# Design review of a minibinder against Enterobacterales dihydrofolate reductase

Target sequence: MTKQAIFAVAENLAFGLGGGLPWDTLKDDLQFFKRLTEGTDLVMGASTYRTLPLLPTNNRQFIVVSNTEEPSLNVHVVSPEHFKAFLSKTSRNLTIIGGSSLLTVDILSKMDKIIMTTVYGSFDADVYLPTEVVSYVTGKASNATLFNNSDAKMAVYYG

Starting binder sequence: MEELIELLRRMGPKEVFEALARSEDARFKHLYNVALRQGVIEERDGEVRIRSEEKARRFVEMAFL

The site on the target, a dihydrofolate reductase from Enterobacterales, centred on a helix bearing Y49, R50 and T51 and the following loop, from L52 to P56. Target L30 and K34, on another helix, and L73, in another loop, flanked this stretch. The 65-residue binder met it mainly with helices 3 and 4.

Each effect came from comparing computed interfaces, so structures and outcomes alike were predicted rather than measured. Every step was made on, and judged against, the best design up to that point, called the template.

## Helices 3 and 4 and the binder's tail

Step 1 combined R58E and L65I, which per the model probably left affinity about unchanged. On helix 4, binder R58 had only grazed target T25, whereas the glutamate hydrogen-bonded to it. At the binder's C-terminus, isoleucine kept the leucine's contact with target L30, gave up target K34 and added a backbone hydrogen bond with target R60. The new bonds brought no clear net benefit, and neither substitution was kept.

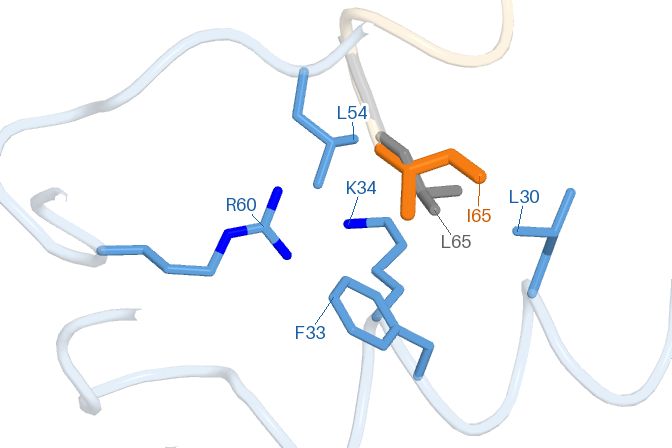
Binder L65I beside target L30, F33, K34, L54 and R60, with the old side chain in gray, the new one in orange and target residues in blue. Dashes in these pictures mark polar contacts in a single prediction; some don't hold up in repeat predictions, and the text doesn't count them.

Step 2 introduced H30W and A63W, a variant one would expect to bind far more weakly than the template. On helix 3, binder H30 had rested against target Y49 and hydrogen-bonded to its backbone. On helix 4, A63 had made main-chain hydrogen bonds with the backbone of target P53 and L55. The variant could not be placed reliably on the target and was dropped. Backbones that close may leave little room for tryptophan, although either substitution could have been responsible.

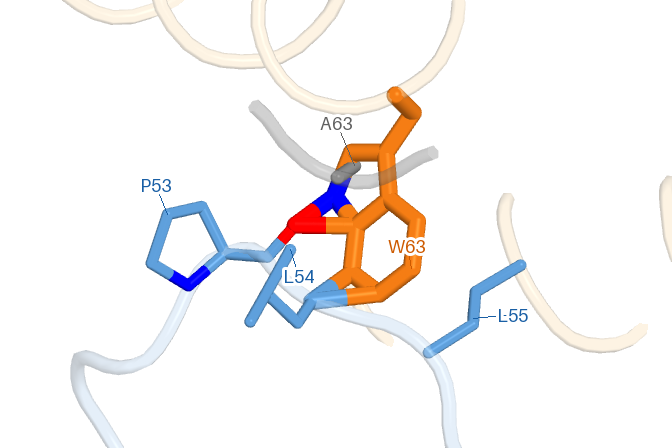
Binder A63W with target P53, L54 and L55.

In step 3, the R27W and R58H form was predicted to grip the target much less tightly. Binder R27, on helix 3, had lain against target P56 and L73 and hydrogen-bonded to the P56 backbone, while R58 was peripheral. No trustworthy binding arrangement emerged, and the template stood. A rigid indole may have fitted poorly where a flexible arginine had reached between two target loops, but its effect was not isolated.

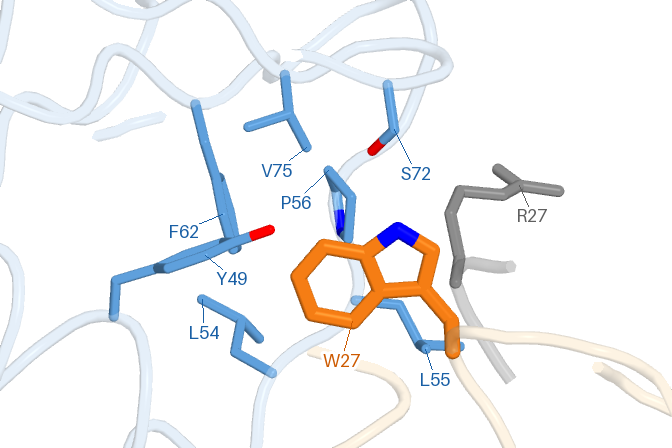
Binder R27W among target Y49, L54, L55, P56, F62, S72 and V75.

Step 4 paired M62R with A63R, which per the model probably lowered affinity sharply. Binder M62 had made nonpolar contact with target L30 and P53, right beside the backbone pairing at A63. The variant's position on the target was uncertain, and it was discarded. Long, charged side chains were plausibly costly to bury against this hydrophobic patch.

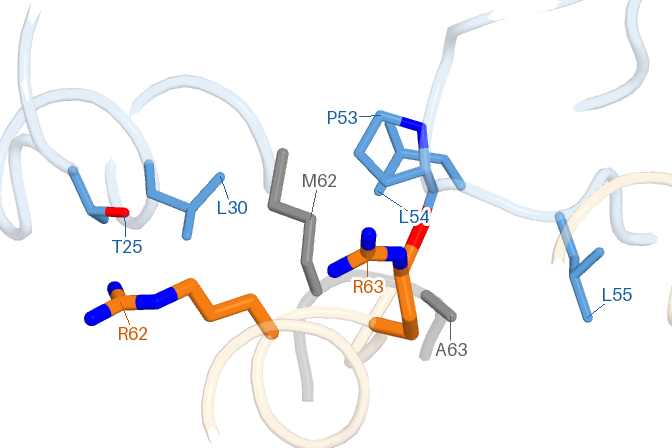
Binder M62R and A63R near target T25, L30, P53, L54 and L55.

Step 5 made F59W and L65R, and much weaker binding than the template's was expected. Binder F59, on helix 4, had leaned on the ring of target P53, and L65 on target L30 and K34. One substitution enlarged an aromatic ring, and the other put a charge into a largely nonpolar contact. With no dependable pose for the variant, neither could be singled out, and both were set aside.

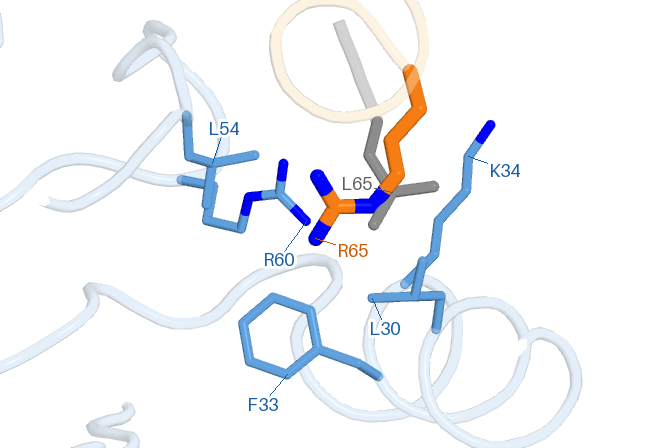
Binder L65R, laid onto the earlier design's pose, with target L30, F33, K34, L54 and R60.

## Helix 3 along target Y49 to T51, with the binder's C-terminal end

In step 6, the H30N and Q38H form had a far looser predicted grip. Binder N30 retained the histidine's packing and hydrogen bond with target Y49. Binder Q38 had bonded to the backbones of target G19 and T51, whereas H38 kept the T51 bond, lost G19 and touched target P53. Elsewhere, binder V34 gained contact with target L52 and P53, while R27 lost its bond to target P56. The lost bonds may have contributed, but these modest shifts did not fully explain so large a decline. The template was retained.

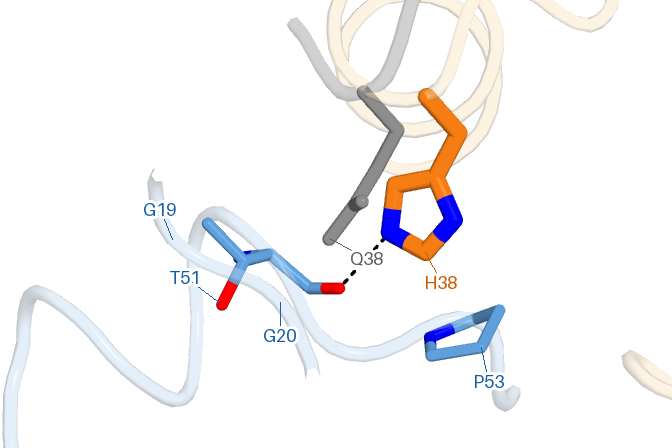
Binder Q38H beside target G19, G20, T51 and P53.

Step 7 joined R37V to L65R, and the model pointed to a large loss of affinity. Binder R37 had lain along target R50 and hydrogen-bonded to its backbone, a bond that a valine side chain cannot make. The variant had no reliable placement and was not kept. L65R had now appeared in two poorly faring pairs, which cast suspicion on a charge there without isolating it.

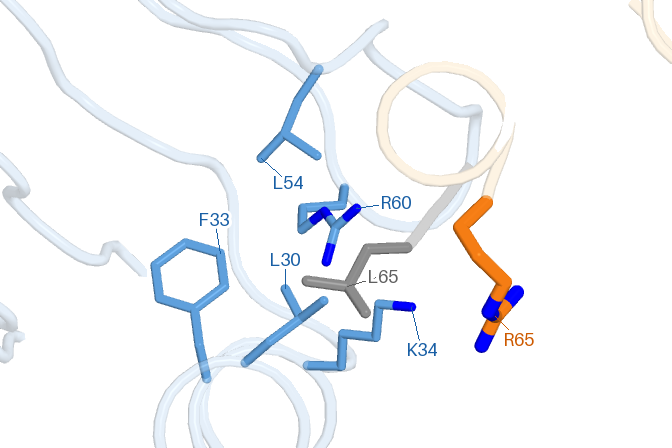
Binder L65R with target L30, F33, K34, L54 and R60.

Step 8 combined H30N and F64L, which one would expect to bind far more weakly than the template. Binder F64, on helix 4, had covered target L55, and leucine offered a smaller surface for that job. The new contacts could not be read because the pose was uncertain. H30N was shared with step 6, so the shorter side chain at position 30 may also have been a liability. Neither was carried forward.

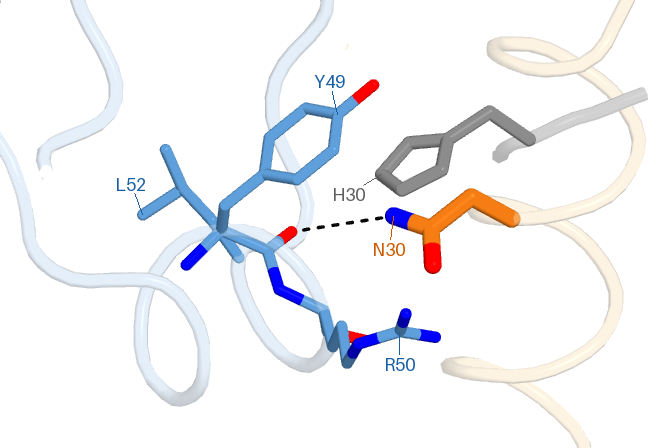
Binder H30N near target Y49, R50 and L52.

In step 9, the H30R and V34I form was predicted to grip the target more tightly. Binder R30 preserved the packing and backbone bond at target Y49 and also hydrogen-bonded to the backbones of target L52 and L54. Arginine's length and multiple donors plausibly suited the carbonyls of this loop. Binder I34, a carbon larger than valine, touched target R50 as well as T51. Nearby, binder L31 gained contact with target L54, and R37 stopped packing against target R50 but kept its hydrogen bond. The credit belonged to the pair, which entered the template.

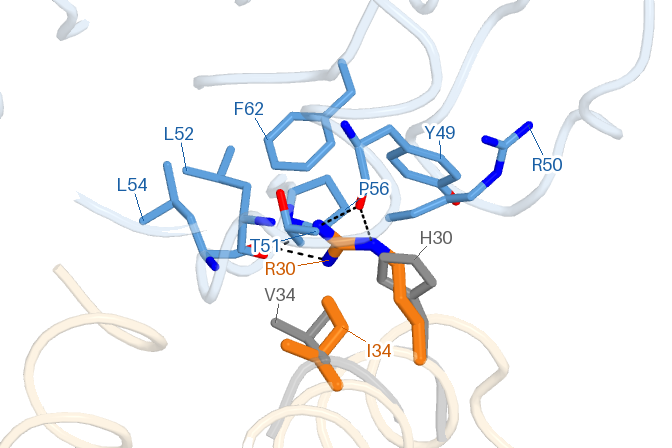
Binder H30R and V34I among target Y49, R50, T51, L52, L54, P56 and F62.

Step 10 applied I34Y and M62W to this new template, and per the model probably cut affinity severely. Binder I34 had fitted against target R50 and T51, and M62 against target L30 and P53. With large aromatic rings at both positions, no convincing complex was obtained. Crowding at one or both was a reasonable inference, and the pair was dropped.

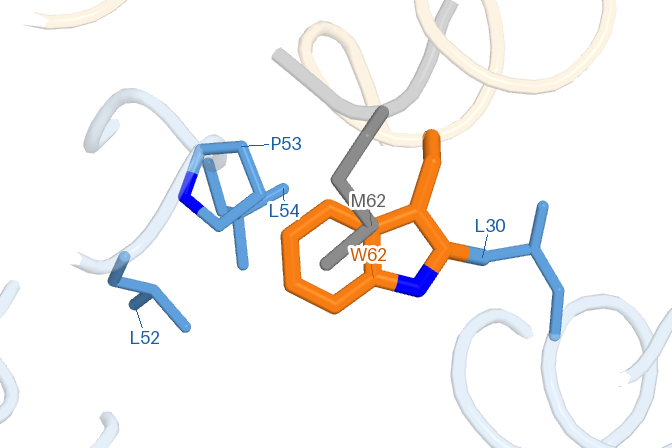
Binder M62W with target L30, L52, P53 and L54.

## Around target P53, L55 and L73

Step 11 introduced M1W and D25I, both in binder loops, and the variant was expected to bind much more weakly. Binder M1 had touched target L55 and T57, and D25 had just brushed target L73. Neither replacement held a stable contact. Binder I34 gained target P53, but R27 lost its hydrogen bond to target P56 and its packing against P56 and L73. Hydrophobic changes at the edge may therefore have disturbed the neighbouring interface indirectly. The template stayed as it was.

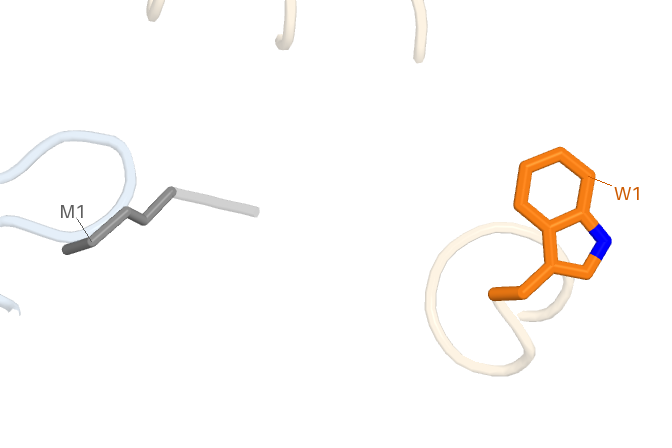
Binder M1W, with the old binder laid onto the new pose and no target residue near enough to draw.

In step 12, the R37S and F59I form gripped less tightly in the prediction. Serine, much shorter than arginine, lost the bond to the target R50 backbone and found no lasting partner. Binder I59 still met target P53, though without a flat ring to lay against the proline. Binder A63 gained packing on target L55, but binder M1, R27 and L31 lost contact with target L55, L73 and L54, respectively. The smaller side chains seemed to loosen the wider fit, and were not kept.

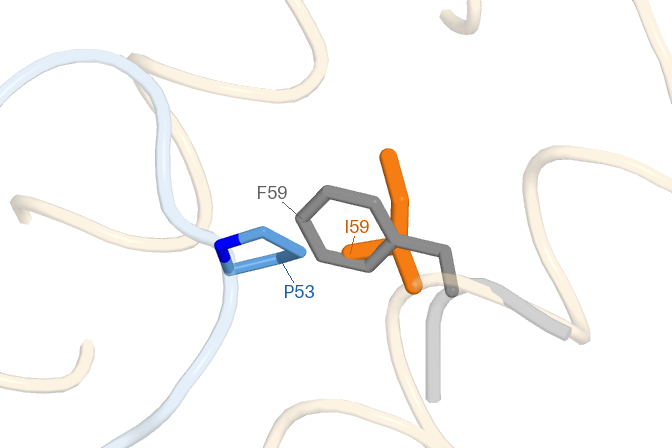
Binder F59I against target P53.

Step 13 paired R27N with M62F, which per the model probably raised affinity. Binder R27 had touched target L55, P56 and L73 and bonded to the P56 backbone. The shorter N27 still rested on P56 but bonded to the backbone of target L73, suggesting that the P56 bond itself was replaceable. Binder F62 kept methionine's contacts with target L30 and P53 and extended them to L52 and L54, so a phenyl ring appeared to fill this hydrophobic patch more fully. Binder I5 took over from M1 on target L55, and I34 reached target P53. Both substitutions joined the template, their separate contributions unresolved.

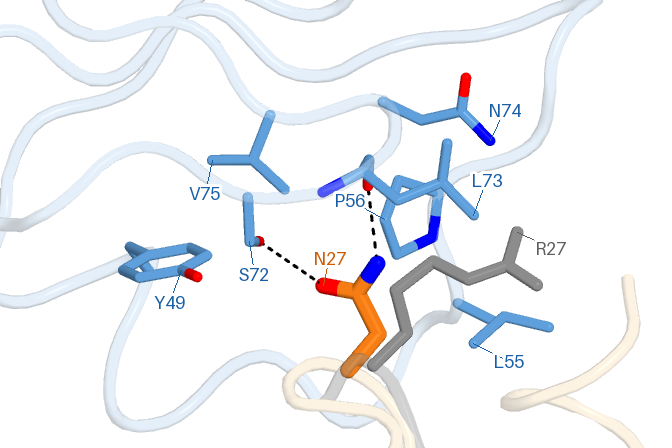
Binder R27N among target Y49, L55, P56, S72, L73, N74 and V75.

## The rim of the interface

Step 14 made A26P and N33R on helix 3, a variant one would expect to bind about as tightly as the updated template. Proline turned alanine's glancing touch on target S72 into packing, while binder position 33 had no consistent target contact before or after. A little extra surface at the rim apparently counted for little, and neither substitution was adopted.

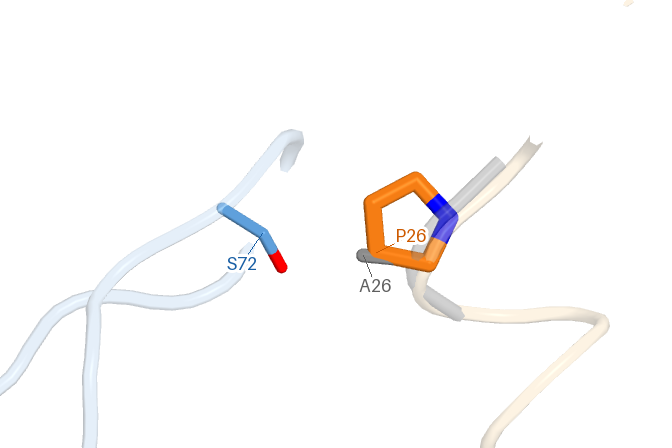
Binder A26P beside target S72.

In step 15, the Q38R and V60M form had about the same predicted grip as the template. Binder Q38 by then bonded only to the backbone of target T51. Arginine preserved that bond and added contact with target P53. Binder position 60, on helix 4, engaged the target with neither valine nor methionine. The template did not change.

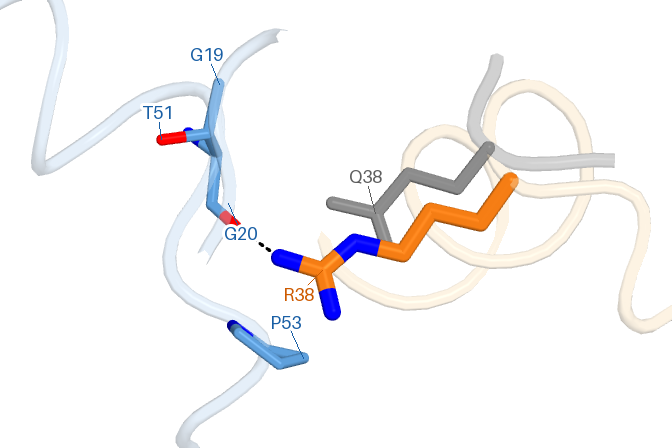
Binder Q38R with target G19, G20, T51 and P53.

Step 16 combined E2D with Q38R, and per the model probably made little difference to affinity. On helix 1, binder E2 had no persistent target contact, and D2 only skimmed target N58. Binder R38 again bonded to the target T51 backbone and lay against P53. Similar outcomes with different partners suggested that arginine was tolerated here without adding much, and the pair was not kept.

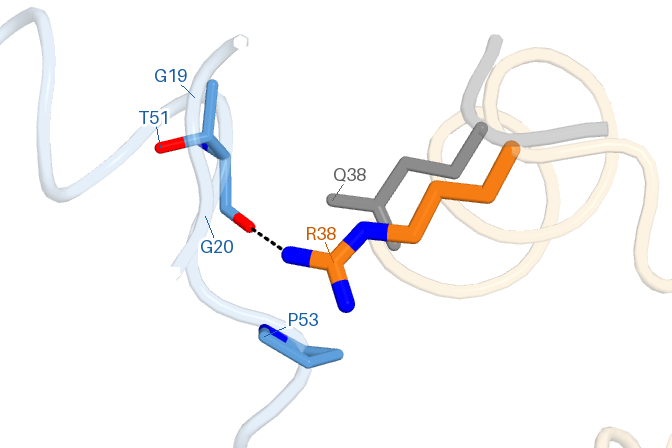
Binder Q38R, from the variant with E2D, near target G19, G20, T51 and P53.

## The interface as a whole

The best design was that of step 13, carrying R27N, H30R, V34I and M62F. It was predicted to bind far better than the starting design, and its interface was modelled with confidence.

Final binder sequence: MEELIELLRRMGPKEVFEALARSEDANFKRLYNIALRQGVIEERDGEVRIRSEEKARRFVEFAFL

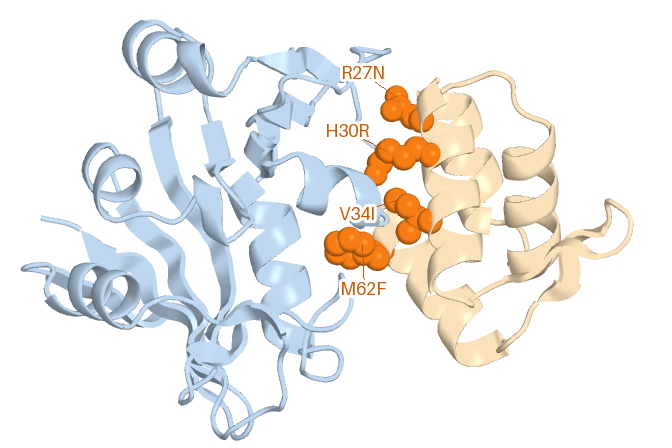
The whole final complex, with the target in pale blue, the binder in pale orange and the side chains that differ from the start as orange spheres.

The predictions favored hydrophobic cover over the target loop from L52 to P56. Binder I5, F28, L31 and F64 gathered around target L55, while L31, I34, F59 and F62 met target P53. The preferred design had a medium, branched side chain at position 34 and phenylalanine at 59, 62 and 64. It kept a small alanine at 63, where the backbones paired, and an aliphatic residue at 65 against target L30, F33 and K34.

They also favored side chains on helix 3 that could donate hydrogen bonds to the target's backbone: asparagine at 27 for target L73, arginine at 30 for Y49, L52 and L54, arginine at 37 for R50, and glutamine or arginine at 38 for T51.

They disfavored variants with tryptophan at binder positions 27, 30, 59, 62 or 63, tyrosine at 34, or arginine at 62, 63 or 65. The same held for smaller residues at 30, 37, 59 or 64, and for bulky hydrophobic replacements at 1 and 25. Because every substitution came with a partner, these cautions applied most firmly to the combinations tried.